# Minibinder variants against a Micrococcales N-acetyltransferase

The target is an N-acetyltransferase from Micrococcales.

Target sequence: MEITVVHDPDLELFEARSSAGDRVGDVTYRRDGDVWDLVGTHVPPELGGRGIASAMLRDVLAQIRAVDGKVRPTCPFVVAYLDRHPDEATRV

Starting binder: SNKKLGEIFSDEEIDRFLDELGFYLSFFQDVAEKHPKAREVAEKMIKIIEFILLNILEDKTFEKYLKFQKDKEESIEKIKEILKNQ

Predicted structure:
Amino acid sequence: MEITVVHDPDLELFEARSSAGDRVGDVTYRRDGDVWDLVGTHVPPELGGRGIASAMLRDVLAQIRAVDGKVRPTCPFVVAYLDRHPDEATRV
Amino acid sequence: SNKKLGEIFSDEEIDRFLDELGFYLSFFQDVAEKHPKAREVAEKMIKIIEFILLNILEDKTFEKYLKFQKDKEESIEKIKEILKNQ
């Protein structure tokens, strides 16, 4: 599934949308300087099984890397993802 | 069984399972937050999912994943029953 992930700093989240413009998920965070504490991952119930959670997180991590951010994985999904893909973030 | 996921599944298969676990973590967390009568059922599943996610590289994760697959369908049906009777 093709998605676009847009950062909303006011809501402290990254929102994923489909090519049709529908909201398909989000990753929520808290900031502490250059550390992005990723606290939540959300995918709507009707959209399971489409690879959205992983695709969304991959994009979020790329955006954080682009600004030289570090990641604290409070969300267990982020822990598992970074354990398997440790090169996708600078983890704290 | 003490098997790791990597002893049974390819990296691609594990990544698909990871995505599934991320989805159901979100699903059961939402249920637990919004529906007090279903909270206990949802929290049981959250604990299973969190164990797998926090130990994705470790022994015994295959056994826990099998438990997740079995219990997931039962828990979704139980939650539907609980919410139908509200």
């Amino acid at each position: 599934m093709e998605i676009t992930v847009v950062h909303d700093p006011d809501l402290e989240l990254f929102e994923a949308r489909s090519s049709a413009g529908d909201r398909v998920g989000d990753v929520t965070y808290r900031r502490d300087g250059d550390v992005w504490d990723l606290v939540g991952t959300h995918v709507p119930p009707e959209l399971g099984g489409r690879g959205i959670a992983s695709a969304m997180l991959r994009d979020v991590l790329a955006q954080i890397r682009a600004v030289d951010g570090k990641v604290r994985p409070t969300c267990p999904f982020v822990v598992a993802y970074l354990d398997r893909h440790p090169d996708e973030a600078t983890r704290v | 069984s003490n098997k790791k996921l990597g002893e049974i599944f390819s990296d691609e298969e594990i990544d698909r399972f990871l995505d599934e676990l991320g989805f159901y973590l979100s699903f059961f967390q939402d249920v637990a937050e919004k529906h007090p009568k279903a909270r206990e059922v949802a929290e049981k599943m959250i604990k299973i999912i969190e164990f797998i996610l926090l130990n994705i590289l470790e022994d015994k994760t295959f056994e826990k994943y099998l438990k997740f697959q079995k219990d997931k369908e039962e828990s979704i049906e139980k939650i539907k029953e609980i919410l139908k009777n509200q």

All structures and outcomes here are computed predictions, and none has been checked by experiment.

## Tryptophan in place of Leu53

The binder's Leu53, in helix 2, packs against the target's Pro76, Phe77 and Ala80. Here's the takeaway for tryptophan: predicted binding deteriorates sharply from the starting design, which remains the current lead. No reliable pose emerges. The large, rigid indole probably cannot fit where leucine meets the target helix.

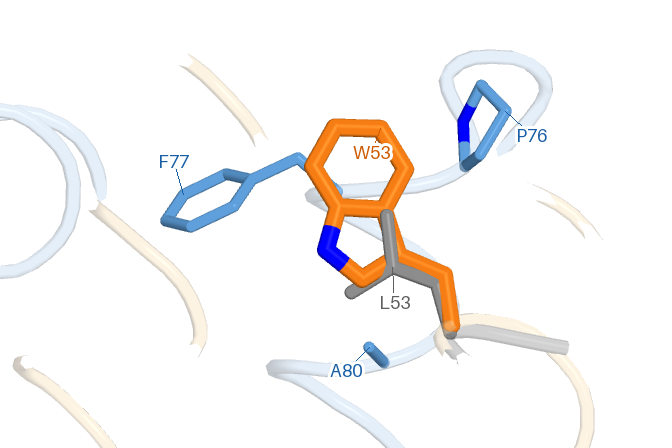
Tryptophan (orange) in place of the binder's Leu53 (gray), with the target's Pro76, Phe77 and Ala80 (blue). In every panel, a dashed line is a polar contact in that particular model; a bond that most other predictions lack is treated as absent in the text.

## Tyrosine in place of Phe23

The binder's Phe23, in helix 1, rests on the target loop residues Val43, Pro45 and Gly48. Carrying tyrosine, the binder is predicted to bind far worse than the current lead. Tyr23 hydrogen-bonds to the backbone of Pro45 and still touches Pro45 and Gly48, but loses Val43. The binder's Leu18 also loses the target's Ala80. Accommodating the hydroxyl may cost more in packing than its bond returns.

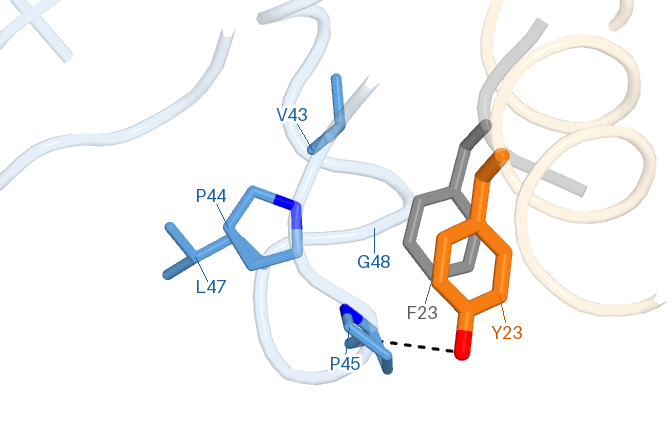
Tyrosine in place of Phe23, with the target's Val43, Pro45 and Gly48.

## Phenylalanine in place of Leu57

The binder's Leu57, in helix 2, lies against the target's Asp83. According to the structural model, phenylalanine greatly decreases binding relative to the current lead. The variant cannot be placed with confidence. An aromatic ring may be too bulky beside this charged part of the target.

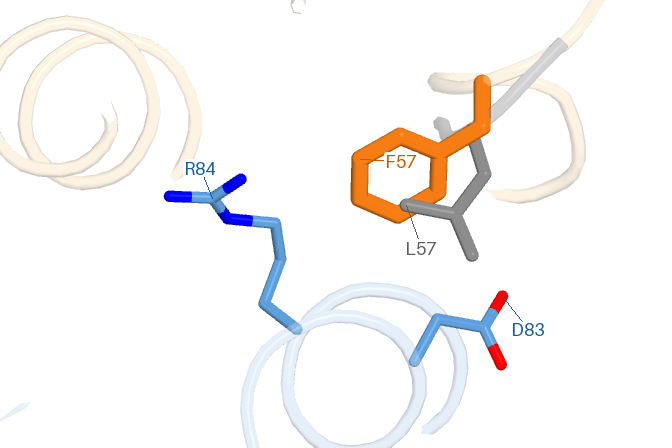
Phenylalanine in place of Leu57, with the target's Asp83 and Arg84.

## Tyrosine in place of Phe62

The binder's Phe62, in helix 3, has no lasting contact with the target. The takeaway for tyrosine is that predicted binding improves, and this variant becomes the current lead. Tyr62 also makes no steady contact, so the interface does not explain the gain. The hydroxyl could be acting through the binder's own fold.

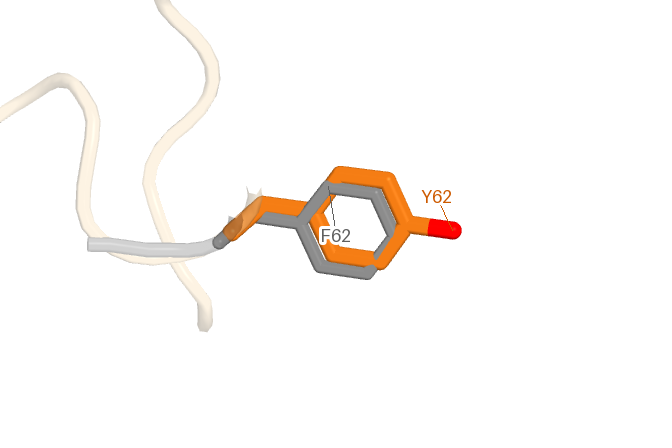
Tyrosine in place of Phe62, with no target residue close enough to draw.

## Arginine in place of Ile14 and leucine in place of Asp15

In binder helix 1, Ile14 packs against the target's Arg84, while Asp15 forms a salt bridge with Arg84 and a hydrogen bond to the target's His85. Carrying both swaps, the binder is expected to bind much worse than the current lead, and its pose is uncertain. The pair removes a negative charge and adds a positive one beside Arg84, which plausibly turns attraction into repulsion. Neither swap is tested alone.

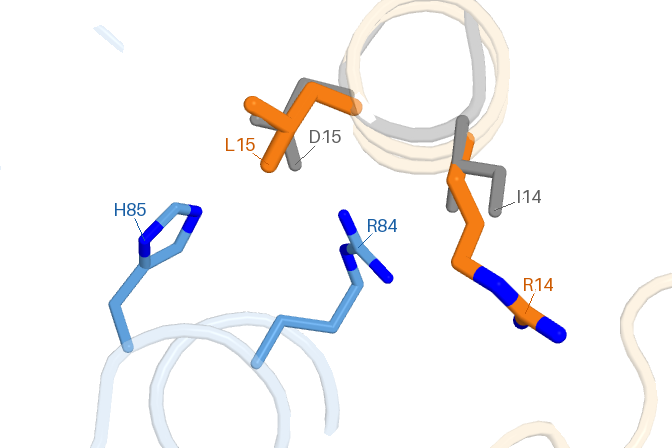
Arginine in place of Ile14 and leucine in place of Asp15, laid onto the earlier pose beside the target's Arg84 and His85.

## Asparagine in place of Asp59

The binder's Asp59, in helix 2, does not consistently touch the target. According to the model, asparagine increases binding, so the current lead now carries Asn59 along with Tyr62. Asn59 finds no steady partner either, and contacts leave the result unexplained. The swap removes a negative charge with little change in shape, which might help indirectly.

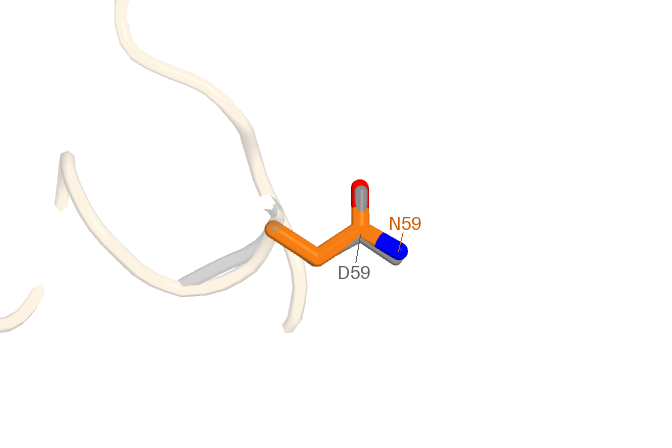
Asparagine in place of Asp59, with no target residue within drawing range.

## Asparagine in place of Asp15 and tyrosine in place of Leu53

The binder's Asp15 engages the target's Arg84 and His85, and its Leu53 covers the target's Pro76, Phe77 and Ala80. With this pair, predicted binding deteriorates steeply from the current lead. No dependable pose results. Neutral asparagine cannot form the salt bridge, and tyrosine may crowd the target helix, as tryptophan seems to. Either or both could be responsible.

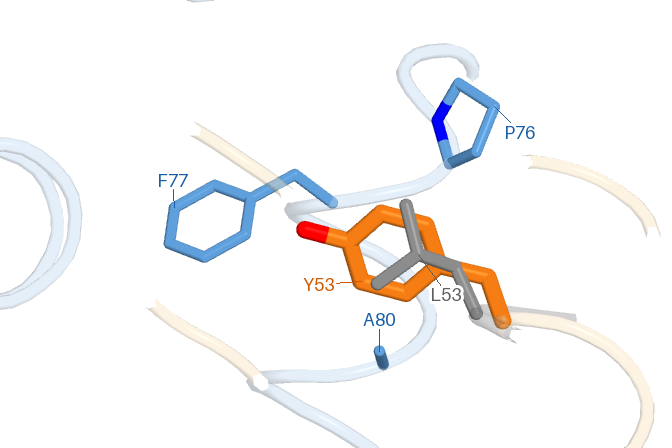
Tyrosine in place of Leu53, laid onto the earlier pose beside the target's Pro76, Phe77 and Ala80.

## Isoleucine in place of Leu54

The binder's Leu54, in helix 2, sits against the target's Pro76 and Val79. Carrying isoleucine, the binder is predicted to bind far more weakly than the current lead. Ile54 touches the same two residues, so the contacts do not account for the drop. Branching next to the backbone suits a helix less well and may subtly spoil the fit.

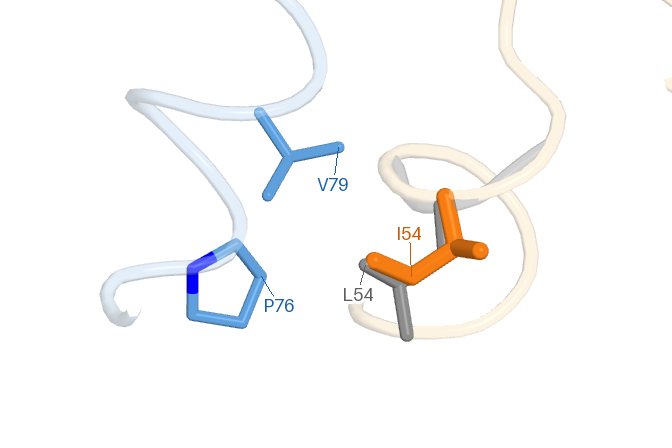
Isoleucine in place of Leu54, with the target's Pro76 and Val79.

## Threonine in place of Ser26

The binder's Ser26, in helix 1, packs against the target's His42 and hydrogen-bonds to the backbone of its Val43. In the model, threonine decreases binding substantially against the current lead. Thr26 gives up both contacts and bonds to the backbone of the target's Thr41 instead. The binder's Leu18 loses the target's Phe77 and Tyr81, and the binder's Asp19 loses its bond to the backbone of the target's Ala53. The extra methyl group appears to shift how helix 1 sits.

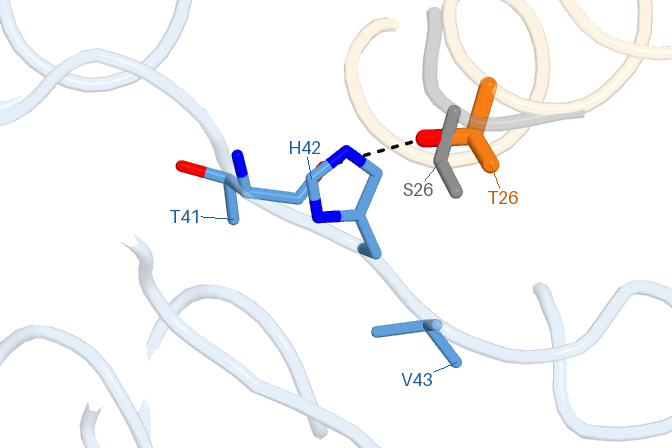
Threonine in place of Ser26, with the target's Thr41, His42 and Val43.

## Methionine in place of Leu53

The binder's Leu53 meets the target's Pro76, Phe77 and Ala80. The takeaway for methionine is that computed binding falls far below that of the current lead. Met53 keeps those partners, but the binder's Asp19 loses its bond to the target's Ala53 backbone, and the binder's Phe23 leaves the target's Val43. Being nonpolar is apparently not enough, and leucine's compact, branched shape may help seat the whole interface.

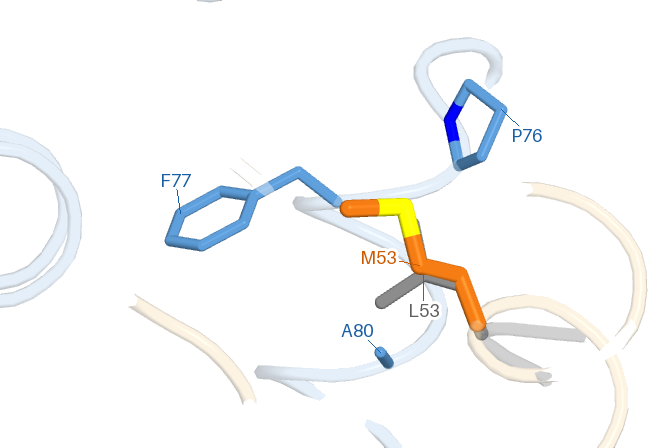
Methionine in place of Leu53, with the target's Pro76, Phe77 and Ala80.

## Phenylalanine in place of Leu54

The binder's Leu54 contacts the target's Pro76 and Val79. Carrying phenylalanine, the binder is expected to bind much worse than the current lead. The ring reaches the same partners, so the contacts again offer no explanation. Together with the isoleucine result, this suggests that the site is selective about shape.

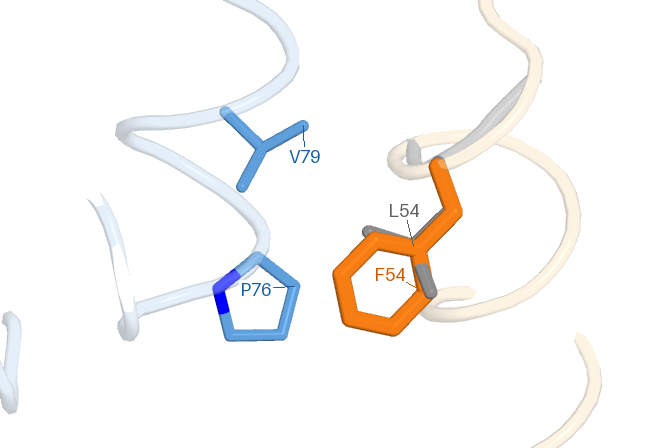
Phenylalanine in place of Leu54, with the target's Pro76 and Val79.

## Lysine in place of Gly6 and glutamate in place of Ile56

The binder's Gly6 lies in a loop with no steady target contact, while its Ile56, in helix 2, packs against the target's Ala80 and Arg84. According to the model, the two swaps together increase binding, and both join the current lead.

Neither new residue holds a contact with the target. Elsewhere, the binder's Glu58 gains a salt bridge to Arg84, its Phe23 reaches the target's Leu47, and its Leu57 leaves the target's Asp83. The end of helix 2 may resettle so that a charge pair replaces nonpolar packing at Arg84, but neither swap can be credited alone.

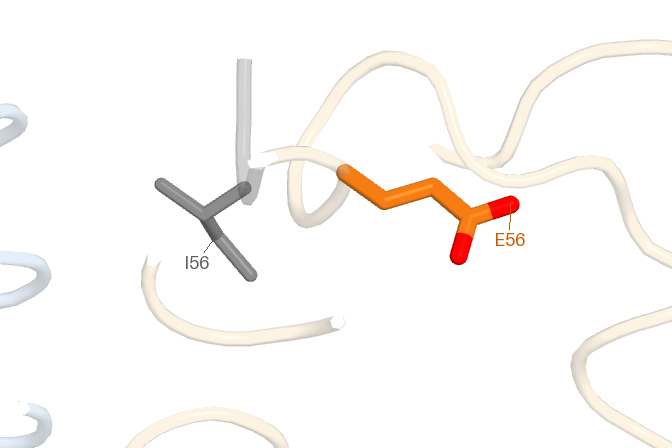
Glutamate in place of Ile56, with the old binder laid onto the new pose and no target residue near enough to draw.

## Glutamate in place of Asp11

The binder's Asp11, in helix 1, makes a salt bridge and a backbone hydrogen bond with the target's Arg84. With glutamate, predicted binding holds roughly steady, and the current lead keeps Asp11. Glu11 preserves both interactions. The flexible arginine can probably accommodate an acid of either length.

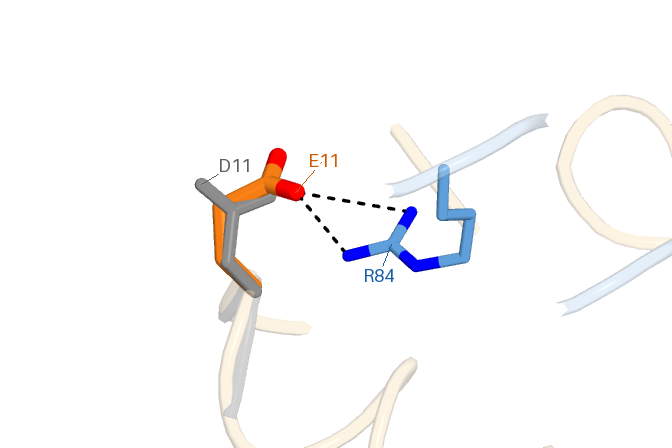
Glutamate in place of Asp11, with the target's Arg84.

## Aspartate in place of Leu18

The binder's Leu18, in helix 1, nestles against the target's Phe77, Ala80 and Tyr81. Carrying aspartate, the binder is predicted to bind far worse than the current lead, with no trustworthy pose. A short, charged side chain likely fills this hydrophobic patch poorly and is costly to take out of water.

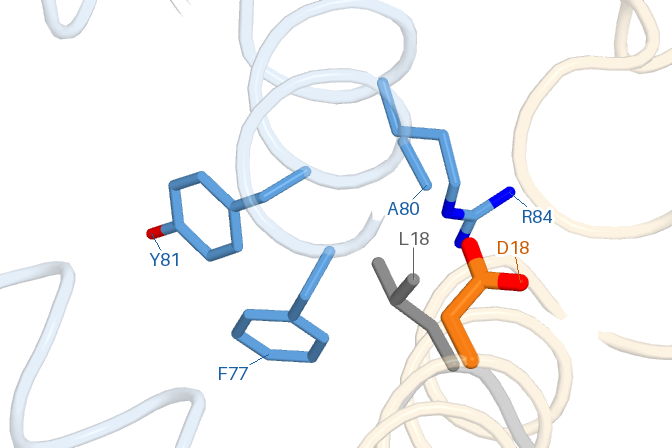
Aspartate in place of Leu18, with the target's Phe77, Ala80, Tyr81 and Arg84.

## Asparagine in place of Leu53 and phenylalanine in place of Leu54

These neighboring binder leucines together cover the target's Pro76, Phe77, Val79 and Ala80. In the model, the double swap sharply decreases binding relative to the current lead and leaves the pose unresolved. Phe54 alone is already unfavorable in an earlier variant. Polar asparagine probably suits this nonpolar surface poorly too, though its share is unknown.

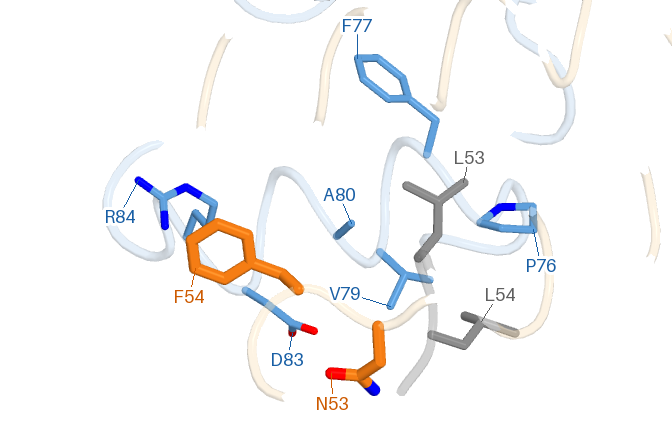
Asparagine in place of Leu53 and phenylalanine in place of Leu54, laid onto the earlier pose beside the target's Pro76, Phe77, Val79 and Ala80.

## Phenylalanine in place of Gly22

The binder's Gly22, in helix 1, only grazes the target's Ala53 and Phe77. The takeaway for phenylalanine is that predicted binding deteriorates greatly from the current lead.

The ring packs against the target's Thr41, His42, Val43, Ala53 and Phe77, and the binder's Leu57 now touches the target's Arg84. However, the binder's Asp15 loses its bond to the target's His85, and its Asp19 loses both packing and a backbone bond with the target's Gly51. The ring may act as a wedge, gaining contacts while displacing polar anchors.

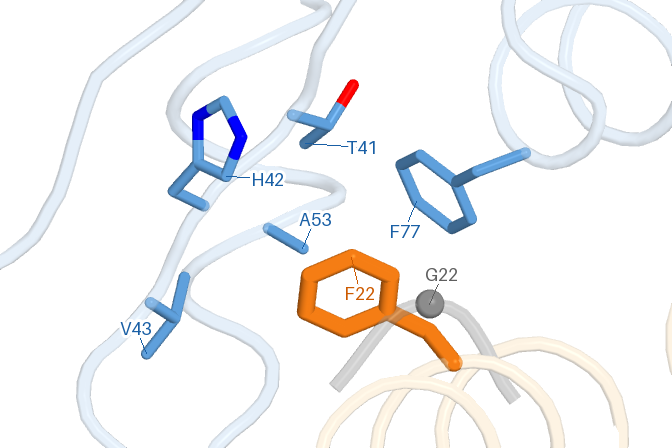
Phenylalanine in place of Gly22, with the target's Thr41, His42, Val43, Ala53 and Phe77.

## Isoleucine in place of Phe23

The binder's Phe23 now spans the target's Val43, Pro45, Leu47 and Gly48. Carrying isoleucine, the binder is expected to bind much more weakly than the current lead.

Ile23 reaches only Val43 and Pro45. The binder's Asp19 and Tyr24 gain packing against the target's Ala53 and Pro45, respectively. Asp19 also loses its bond to the target's Gly51 backbone and its packing on the target's Ser54, and the binder's Asp15 loses the target's His85. The smaller side chain seems unable to span the loop and hold helix 1 in position.

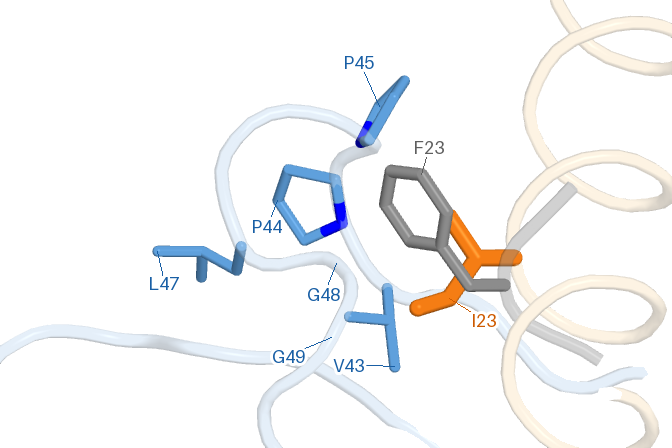
Isoleucine in place of Phe23, with the target's Val43, Pro45, Leu47 and Gly48.

## Phenylalanine in place of Leu18

The binder's Leu18 fits against the target's Phe77, Ala80 and Tyr81. According to the model, phenylalanine decreases binding far below that of the current lead, and no clear pose is found. The ring is probably too large. Taken with aspartate, it suggests that both size and nonpolar character matter here.

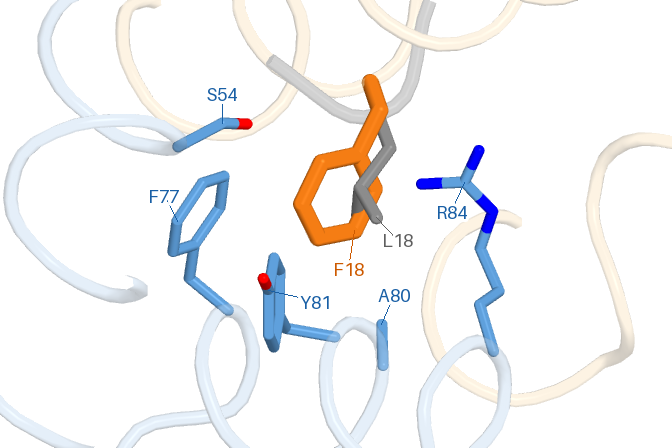
Phenylalanine in place of Leu18, with the target's Phe77, Ala80, Tyr81 and Arg84.

## The overall best design

The best design carries lysine in place of Gly6, glutamate in place of Ile56, asparagine in place of Asp59 and tyrosine in place of Phe62. It is predicted to bind far better than the starting design, with a confidently modelled interface, although none of the new residues steadily touches the target.

Final binder: SNKKLKEIFSDEEIDRFLDELGFYLSFFQDVAEKHPKAREVAEKMIKIIEFILLNELENKTYEKYLKFQKDKEESIEKIKEILKNQ

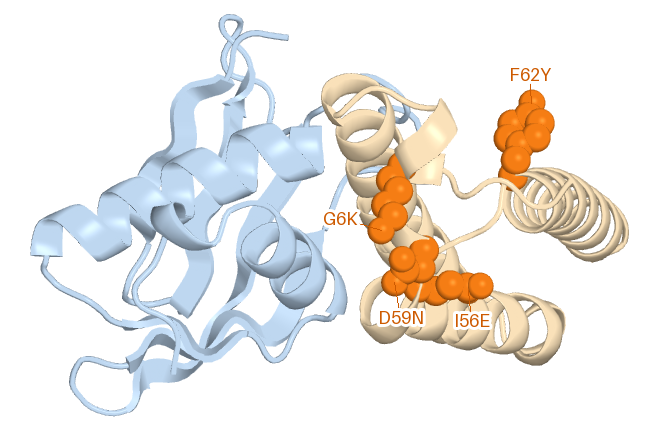
The final complex, with the target pale blue, the binder pale orange and the side chains that differ from the start as orange spheres.

## What this target wants from a binder

The predictions favor leucines at binder positions 18, 53 and 54, against the target's hydrophobic surface of Pro76, Phe77, Val79, Ala80 and Tyr81. The binder's Leu25 and Glu50 also pack on Pro76, though neither is varied.

Along the target's stretch from His42 to Gly48, they favor the binder's Phe23 as a flat nonpolar cover and Ser26 as a small hydrogen-bonding partner, with glycine leaving room at position 22. The binder's Phe27 and Asp19, also never varied, complete this side: Phe27 rests on the target's Pro45, and Asp19 bonds to the target's Ser54 and the backbone of Gly51, Ala53 and Ser54.

Around the target's Arg84, the predictions favor acids at binder positions 11, 15 and 58, with Ile14 packing alongside. Position 11 accepts aspartate or glutamate.

The changes to avoid, on these predictions, are reshaping the three leucines, adding bulk at binder positions 22, 26 or 57, altering the ring at 23, and probably removing negative charge near Arg84. The modelled gains come from leaving the central contacts intact and changing residues at the rim of the interface or away from it.